The target was a DUF6894 domain-containing protein: MPRYHFDLVDSKTVADEGGAELPDDIMALDVAEEIARRLLAERPELRNRHFSILVTNEEGEEIGKVPLDVLH

The starting nanobody, numbered sequentially rather than by an antibody scheme, was: EVQLVESGGRLVRTGGSLRLSCAASGFTDDIFFTGWFRQAPGKEREVVAAIGGSGRHTWHADSVKGRFTISRDNAKNTVYLQMNSLKPEDTAVYYCAATFPYSFSLDAIDYWGQGTQVTVSS

The predicted pose of the binder on its target:
Amino acid sequence: MPRYHFDLVDSKTVADEGGAELPDDIMALDVAEEIARRLLAERPELRNRHFSILVTNEEGEEIGKVPLDVLH
Amino acid sequence: EVQLVESGGRLVRTGGSLRLSCAASGFTDDIFFTGWFRQAPGKEREVVAAIGGSGRHTWHADSVKGRFTISRDNAKNTVYLQMNSLKPEDTAVYYCAATFPYSFSLDAIDYWGQGTQVTVSS
């Protein structure tokens, strides 16, 4: 299965949240949404700070970003 | 502790149908990824279907597309594999596996069931 990496990012910050082998890009974005949800639950101070989970593939290409602040 | 228990495997004839269940017990609120895998005699284990933690996204291997459907019942913490139009080459031990966000290993899925045997006779 293809490998994906997940980073917590804003305009200045990158923090590695790990990686996983997942079957496709759509599943990787679904996993990133779960990472974002859990991270916000554990660290509510990240709310409204413009953080996202950045998803990249093994080649370093951006698959997408999942904002932590998806609803208001 | 999370445990995964597969059930539903049995002997069926070619063209038959079967539904496998993967019941999660213990702590199950945060499963990121659930996959069905199979291992035929003398072959490596392969992924056949997967469903994301949200339940909105599914994936199926080309060899089973149109015949197998993965689904999840969040109320029962159970993932299903509906298997239709079964062929002898579908004969294998079927495993479910699940991954949690903070237990990711770059090389492994975190939890595996013990497997359920599916045998498709001609």

All structures and outcomes here came from computation, and none was measured in an experiment.

The first mutant, with valine in place of Phe32, leucine in place of Ile51, aspartate in place of Ser105 and isoleucine in place of Leu106, scored about level with the start, which remained the working design. In CDR1, Phe32 had covered the target's helical Val31, Glu34 and Ile35, whereas valine reached only Glu34. In CDR3, Ile106 gained packing against target Glu21, but Asp105 brought a like charge near it.

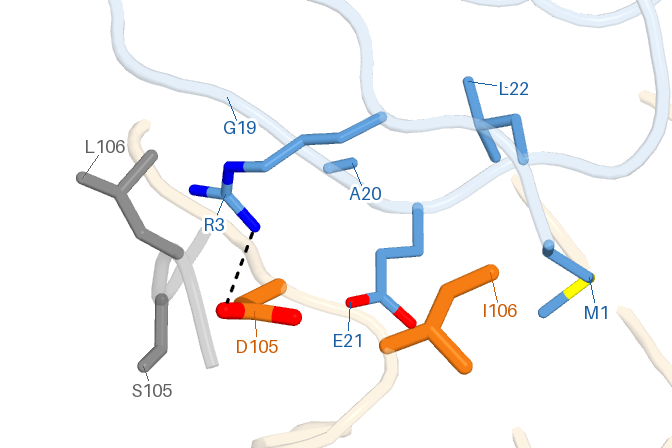
Isoleucine in place of Leu106 and aspartate in place of Ser105 are overlaid near target Glu21, with old side chains gray, new ones orange and target residues blue. The close-ups each come from a single predicted structure, whose polar contacts are dashed; the discussion ignores those that don't recur across predictions.

Serine in place of binder Asp30, asparagine in place of Gly52, glycine in place of Arg56 and glutamate in place of Leu106 left the prediction essentially unchanged and were not kept. The pose shifted, and salt bridges to target Arg38 and Glu33 disappeared. A new hydrogen bond from Asn52 in CDR2 to target Asp30 may have compensated.

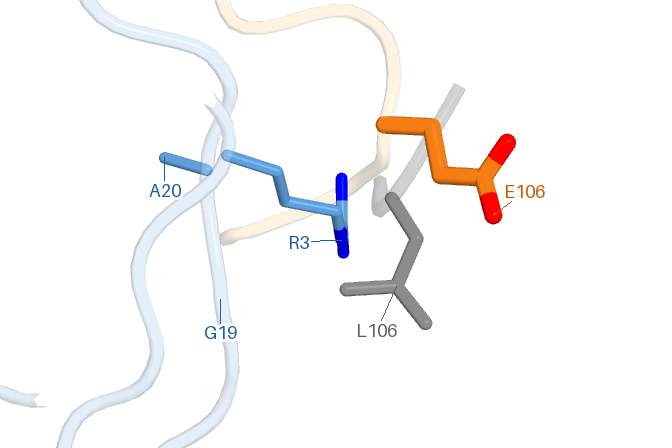
Glutamate in place of Leu106, beside target Arg3, Gly19 and Ala20.

The calculation disfavored tyrosine in place of Arg56, proline in place of Trp59 and leucine in place of Pro101. The original residues had met target Glu33, the Pro23–Asp24 loop and Arg38, respectively. The mutant could not be placed reliably, though proline might plausibly have distorted CDR2 while removing a broad aromatic surface.

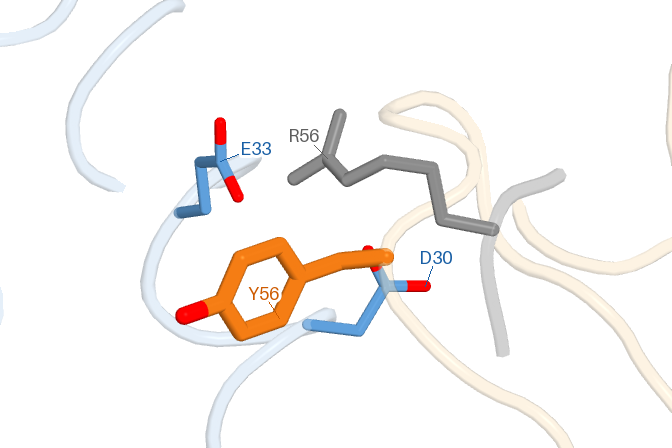
Tyrosine in place of Arg56, with target Asp30 and Glu33.

With glutamate in place of Arg56, glutamine in place of Trp59, glycine in place of Pro101 and valine in place of Tyr102, the nanobody came out behind in the prediction. No dependable pose emerged. Glutamate could have repelled Arg56's former partner, target Glu33, and valine lacked a hydroxyl to reproduce Tyr102's hydrogen bond with target Glu42.

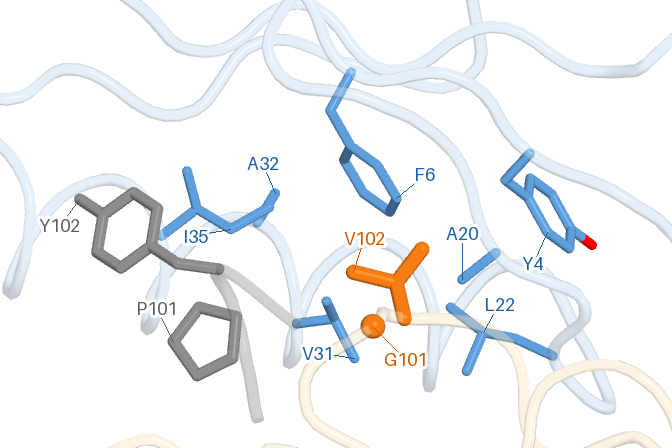
Valine in place of Tyr102 and glycine in place of Pro101, laid onto the earlier pose near target Phe6, Val31 and Ile35.

Glycine in place of Ser54, phenylalanine in place of Tyr102 and leucine in place of Phe104 made little computed difference, so the start was retained. Hydrogen bonds to target Asp30 and Glu42 were lost, as was packing on its Val31 and Met27. The contacts did not explain why this cost so little.

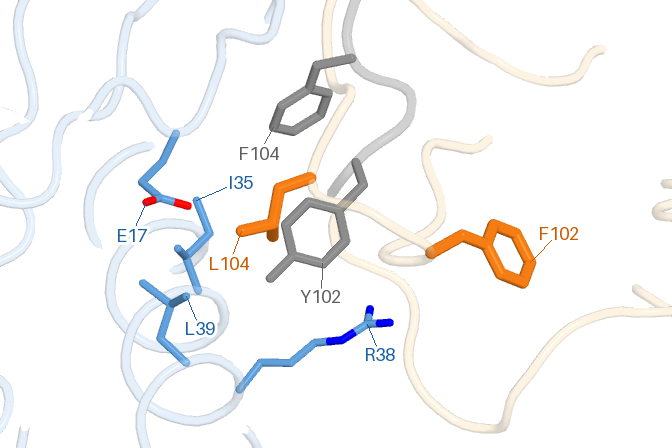
Leucine in place of Phe104 and phenylalanine in place of Tyr102, overlaid near target Glu17, Ile35 and Arg38.

Asparagine in place of Phe33, leucine in place of Gly53, threonine in place of Ser54 and serine in place of Asp107 gave a poorer predicted binder. Its placement was uncertain. Phe33 had rested on target Leu22, Pro23 and Met27, a hydrophobic patch that a small polar amide would probably cover badly.

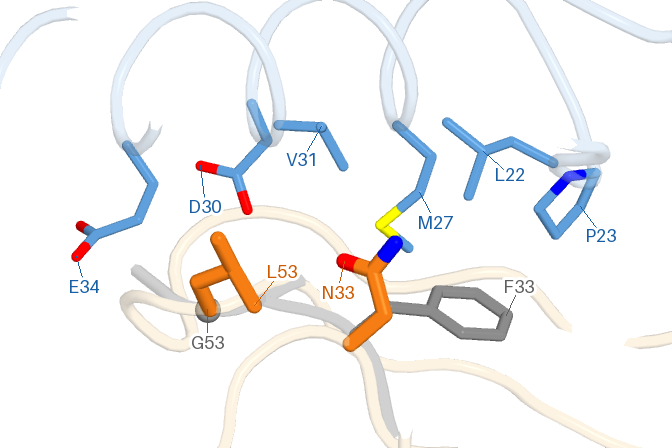
Asparagine in place of Phe33 and leucine in place of Gly53, with target Leu22, Pro23, Met27 and Glu34.

A mutant carrying asparagine in place of Ser54 and lysines in place of His57 and Tyr102 scored below the working design. On the target, Ser54 had hydrogen-bonded to Asp30, His57 had lain against Ile26 and Asp30, and Tyr102 had engaged Glu42. Adding positive charge for these acidic partners was evidently not enough, but without a trustworthy pose the cause remained open.

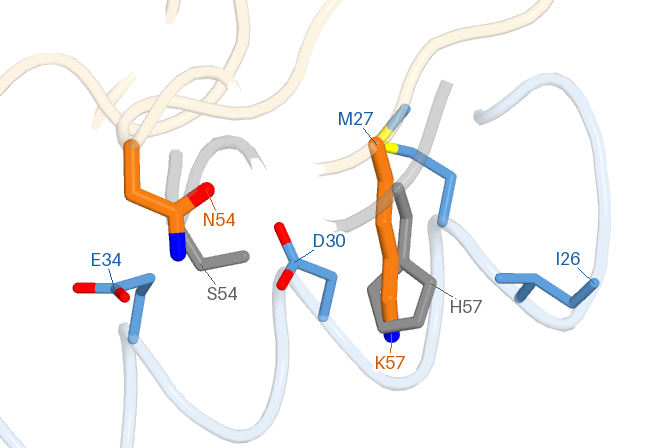
Lysine in place of His57 and asparagine in place of Ser54, near target Ile26, Asp30 and Glu34.

Isoleucine in place of Gly52, arginine in place of Ser54, lysine in place of His57 and tyrosine in place of Phe104 were strongly favored by the calculation, and this mutant became the working design. In a shifted pose, Ile52 lay against Asp30, Val31 and Glu34 of the target helix, which glycine had only grazed. Tyr104 kept the contact with target Val31, added Phe6, Ala20 and Ile35, and hydrogen-bonded to the Glu17 backbone. Lys57 took over Arg56's salt bridge to target Glu33, while Arg54 found no lasting partner. Binder Ile31 and Trp59 also gained hydrogen bonds to target Arg38 and Asp24, respectively. Fuller packing probably helped, although no substitution was tested alone.

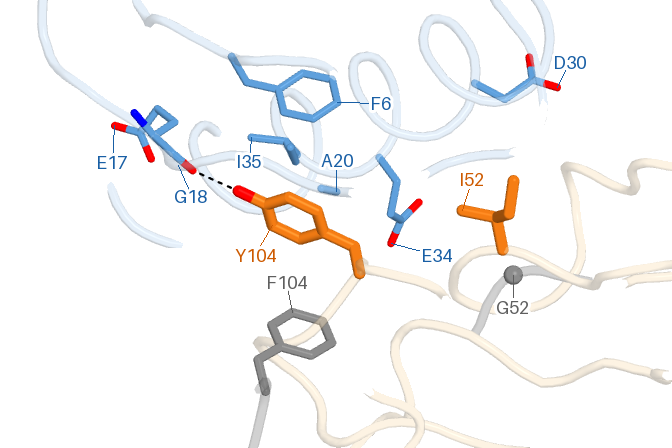
Tyrosine in place of Phe104 and isoleucine in place of Gly52, overlaid among target Phe6, Glu17, Asp30 and Ile35.

Serine in place of binder Asp30, valine in place of Phe32, phenylalanine in place of Gly53 and glycine in place of Asp107 were predicted to weaken binding. The nanobody moved, and Phe53 settled on target Asp30, Val31 and Glu34. That apparently did not make up for the losses, notably Phe32's coverage of the helix from Val31 to Arg38, none of which valine maintained.

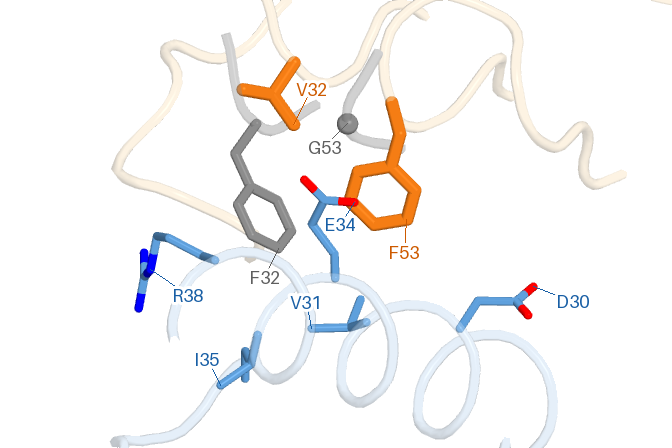
Valine in place of Phe32 and phenylalanine in place of Gly53, with target Val31, Glu34, Ile35 and Arg38.

The next mutant had tyrosine in place of Gly53, histidine in place of Lys57, serine in place of Tyr104 and valine in place of Leu106, and scored far below the working design. It had no convincing pose. Serine was probably too small for Tyr104's hydrophobic site, and valine may have disturbed Leu106's packing on target Met1, Leu22, Pro23 and Met27.

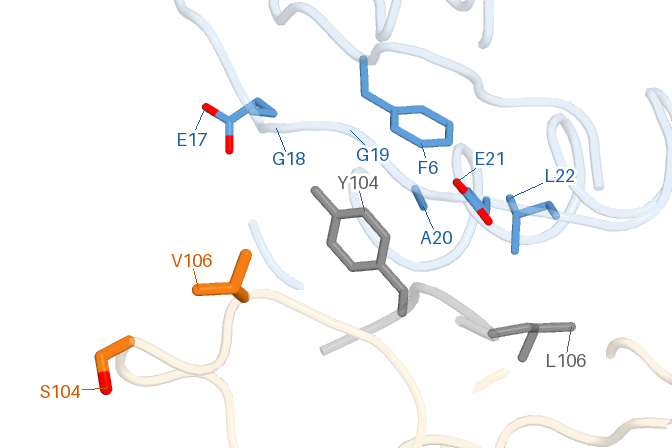
Valine in place of Leu106 and serine in place of Tyr104, laid onto the earlier pose near target Phe6, Glu17 and Leu22.

Histidine in place of Lys57, glycine in place of Pro101 and glutamate in place of Leu106 came out far ahead in the prediction, and all three entered the working design. The restored His57 traded lysine's salt bridge for packing and hydrogen bonds with both Asp30 and Glu33 of the target. Neither Gly101 nor Glu106 held a contact, but the pose shifted and their CDR3 neighbors took new roles. Tyr102 met target Ile35, Ser103 hydrogen-bonded to the backbone of target Glu21, and Tyr104 assumed Leu106's main-chain pairing with that strand residue while resting on target Met27. Glycine's flexibility may have allowed this rearrangement, though its contribution could not be separated from the others.

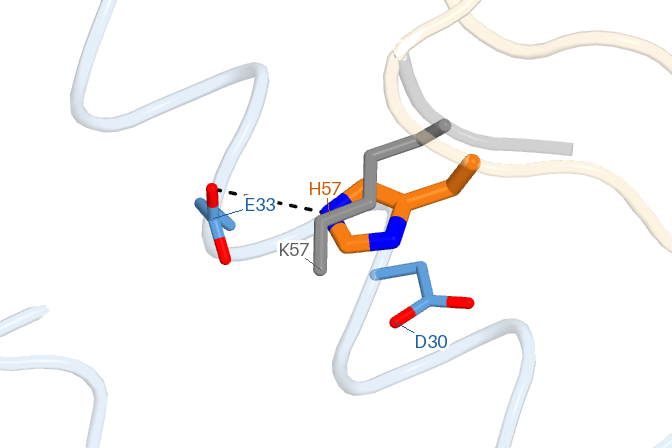
Histidine in place of Lys57, beside target Asp30 and Glu33.

Predicted binding was much weaker with tryptophan in place of Phe32 and asparagines in place of Ser103 and Tyr104. The complex could not be modelled with confidence. Tryptophan may have been too bulky for Phe32's seat on the helix, and the asparagines may have upset the pairing of CDR3 with target Glu21.

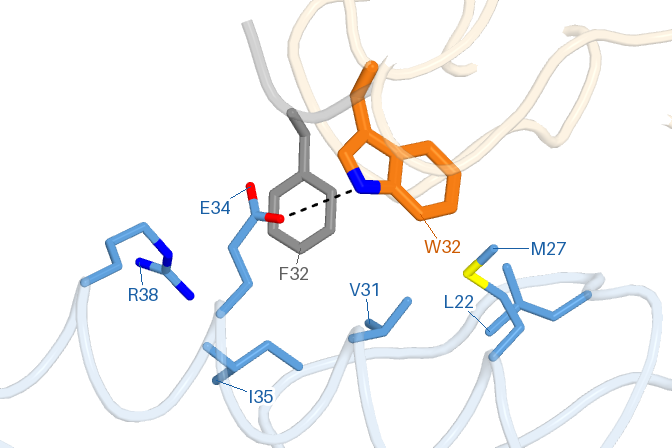
Tryptophan in place of Phe32, with target Val31, Glu34, Ile35 and Arg38.

Arginine in place of Ile52, lysine in place of His57 and isoleucine in place of Tyr102 were heavily disfavored by the calculation. Arg52 formed salt bridges with target Asp30 and Glu34, and Ile102 found target Phe6, Ala20 and Val31. However, His57's hydrogen bonds vanished, and CDR1 lost its backbone bonds to target Arg38 and its packing on Ile35. The new charge pairs seemed worth less than the fit they replaced.

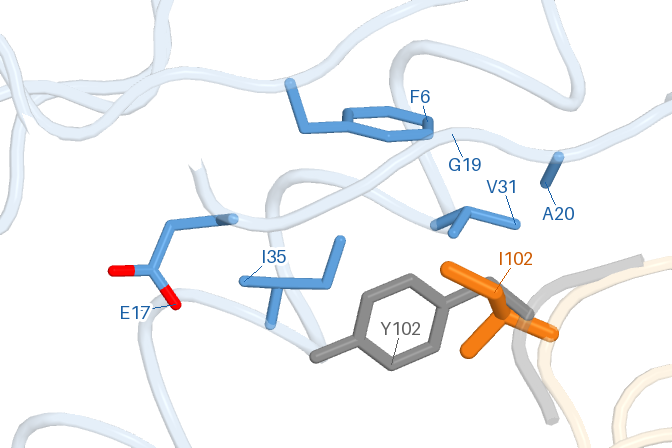
Isoleucine in place of Tyr102, near target Phe6, Ala20, Val31 and Ile35.

Glutamine in place of Ile31, tryptophan in place of Phe32 and tyrosines in place of Arg56 and Asp107 made a far poorer predicted binder. Tyr56 removed a like charge beside target Arg37, but CDR1 largely let go. Trp32 had no stable contact, the backbone bonds to target Arg38 broke, and Phe33 left target Leu22 and Met27, again suggesting that the larger ring fitted poorly.

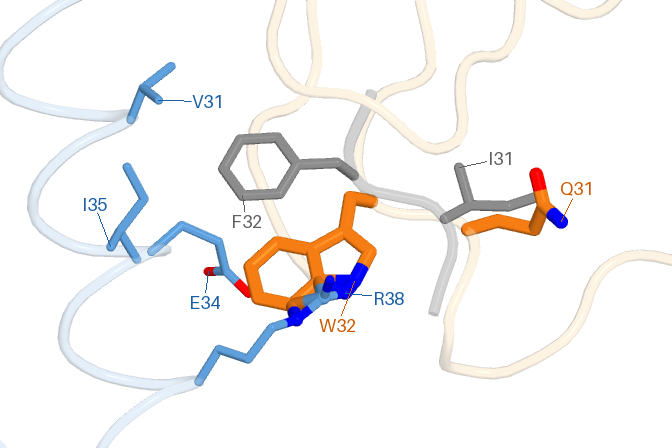
Tryptophan in place of Phe32 and glutamine in place of Ile31, with target Val31, Glu34, Ile35 and Arg38.

With arginine in place of Phe32, asparagine in place of Arg56 and valine in place of Tyr102, the mutant fell far behind in the prediction. Its binding mode was unresolved. Both lost rings had leaned on target Ile35, and a charged chain and a short branched one were probably poor replacements on that nonpolar surface.

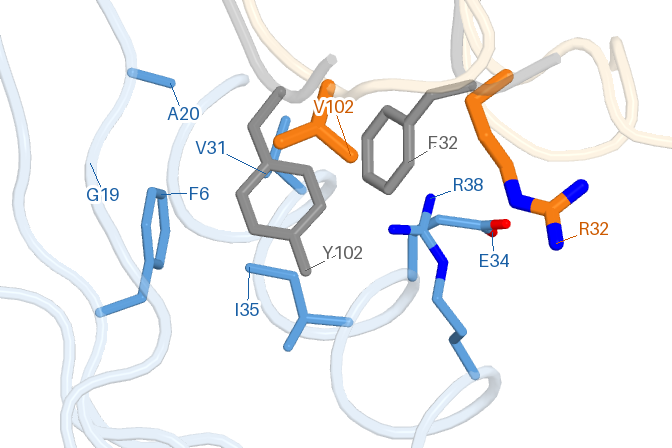
Valine in place of Tyr102 and arginine in place of Phe32, near target Phe6, Val31, Ile35 and Arg38.

Threonines in place of Ile52 and Ser103, serine in place of Gly53 and phenylalanine in place of Tyr104 scored far below the working design. Thr52 hydrogen-bonded to target Asp30, but in the altered pose Thr103 and Phe104 only brushed the target, losing their bonds to its Glu21 backbone. CDR1 also lost contacts with target Ile35 and Arg38. Chemically modest substitutions thus appeared to loosen both loops.

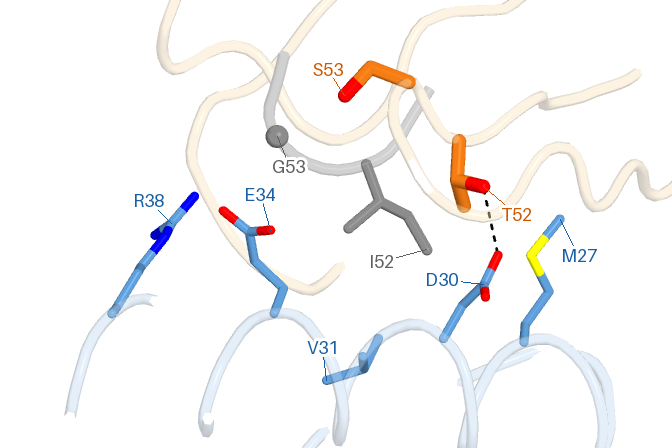
Threonine in place of Ile52 and serine in place of Gly53, with target Met27, Asp30 and Glu34.

The calculation strongly disfavored phenylalanines in place of Tyr102 and Tyr104 together with leucine in place of Ser103. No reliable pose was found. This stretch had contacted target Ile35, Ala20, Glu21 and Met27, and either the loss of its hydroxyls or leucine's bulk against the strand could have been responsible.

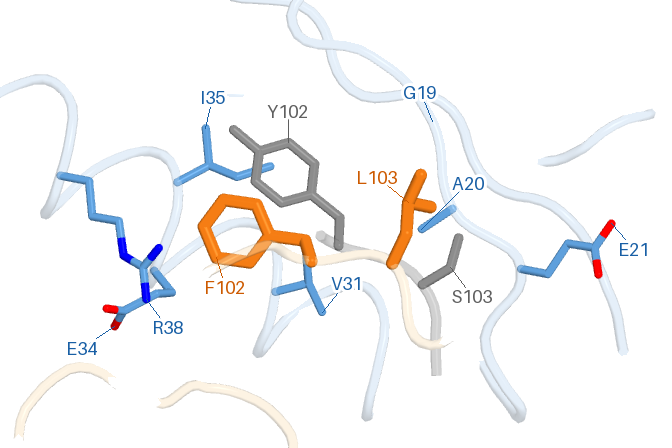
Phenylalanine in place of Tyr102 and leucine in place of Ser103, near target Ala20, Glu21 and Ile35.

A mutant with threonine in place of Phe32, tryptophan in place of Ile52 and methionine in place of Ser105 was predicted to bind much more weakly. Its orientation remained uncertain. Threonine probably covered too little of the helix, tryptophan may have crowded it, and methionine was unlikely to preserve Ser105's hydrogen bond to target Glu21.

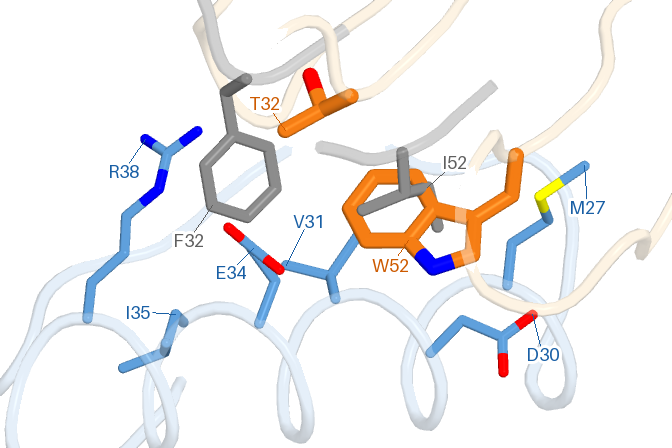
Tryptophan in place of Ile52 and threonine in place of Phe32, with target Asp30, Val31, Glu34 and Ile35.

The best design overall was the eleventh mutant, which differed from the start by Ile52, Arg54, Gly101, Tyr104 and Glu106. It came out far ahead of the start in the prediction, with a confidently modelled interface, and its sequence was: EVQLVESGGRLVRTGGSLRLSCAASGFTDDIFFTGWFRQAPGKEREVVAAIIGRGRHTWHADSVKGRFTISRDNAKNTVYLQMNSLKPEDTAVYYCAATFGYSYSEDAIDYWGQGTQVTVSS

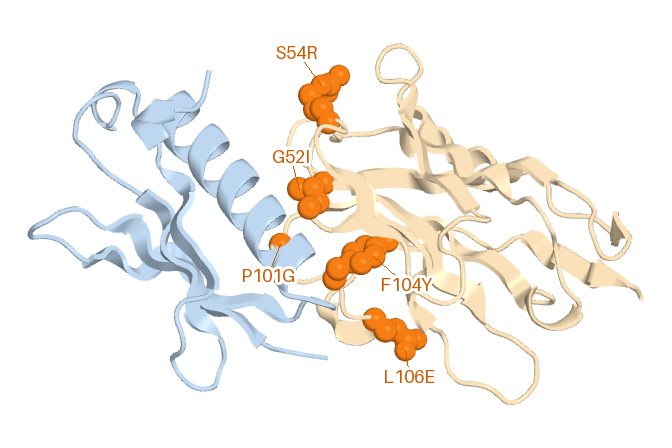
The whole final complex, with the target pale blue, the binder pale orange and side chains that differ from the start as orange spheres.

The predictions favored a binder that covered the target's helix with well-sized hydrophobic side chains: Phe32 over target Val31, Glu34, Ile35 and Arg38, Phe33 over Leu22, Met27 and Val31, and Ile52 against Asp30, Val31 and Glu34. Hydrogen bonds surrounded this core, running from the CDR1 backbone to target Arg38, from His57 to target Asp30 and Glu33, and from the aromatic Trp59 to target Asp24. In CDR3, the preferred arrangement had tyrosines at 102 and 104 on target Ile35 and Met27, small polar serines at 103 and 105, and main-chain pairing with target Glu21, perhaps eased by glycine at 101.

The calculations argued against resizing or charging binder position 32, although valine there was tolerated in one early mutant. They also went against mutants with arginine, threonine or tryptophan in place of Ile52, or with changes at 102 to 105 once that stretch lay along the target strand. Since substitutions always came in groups, these preferences remained inferences, but new salt bridges or local packing did not rescue mutants that loosened CDR1's hold on the helix in the improved designs.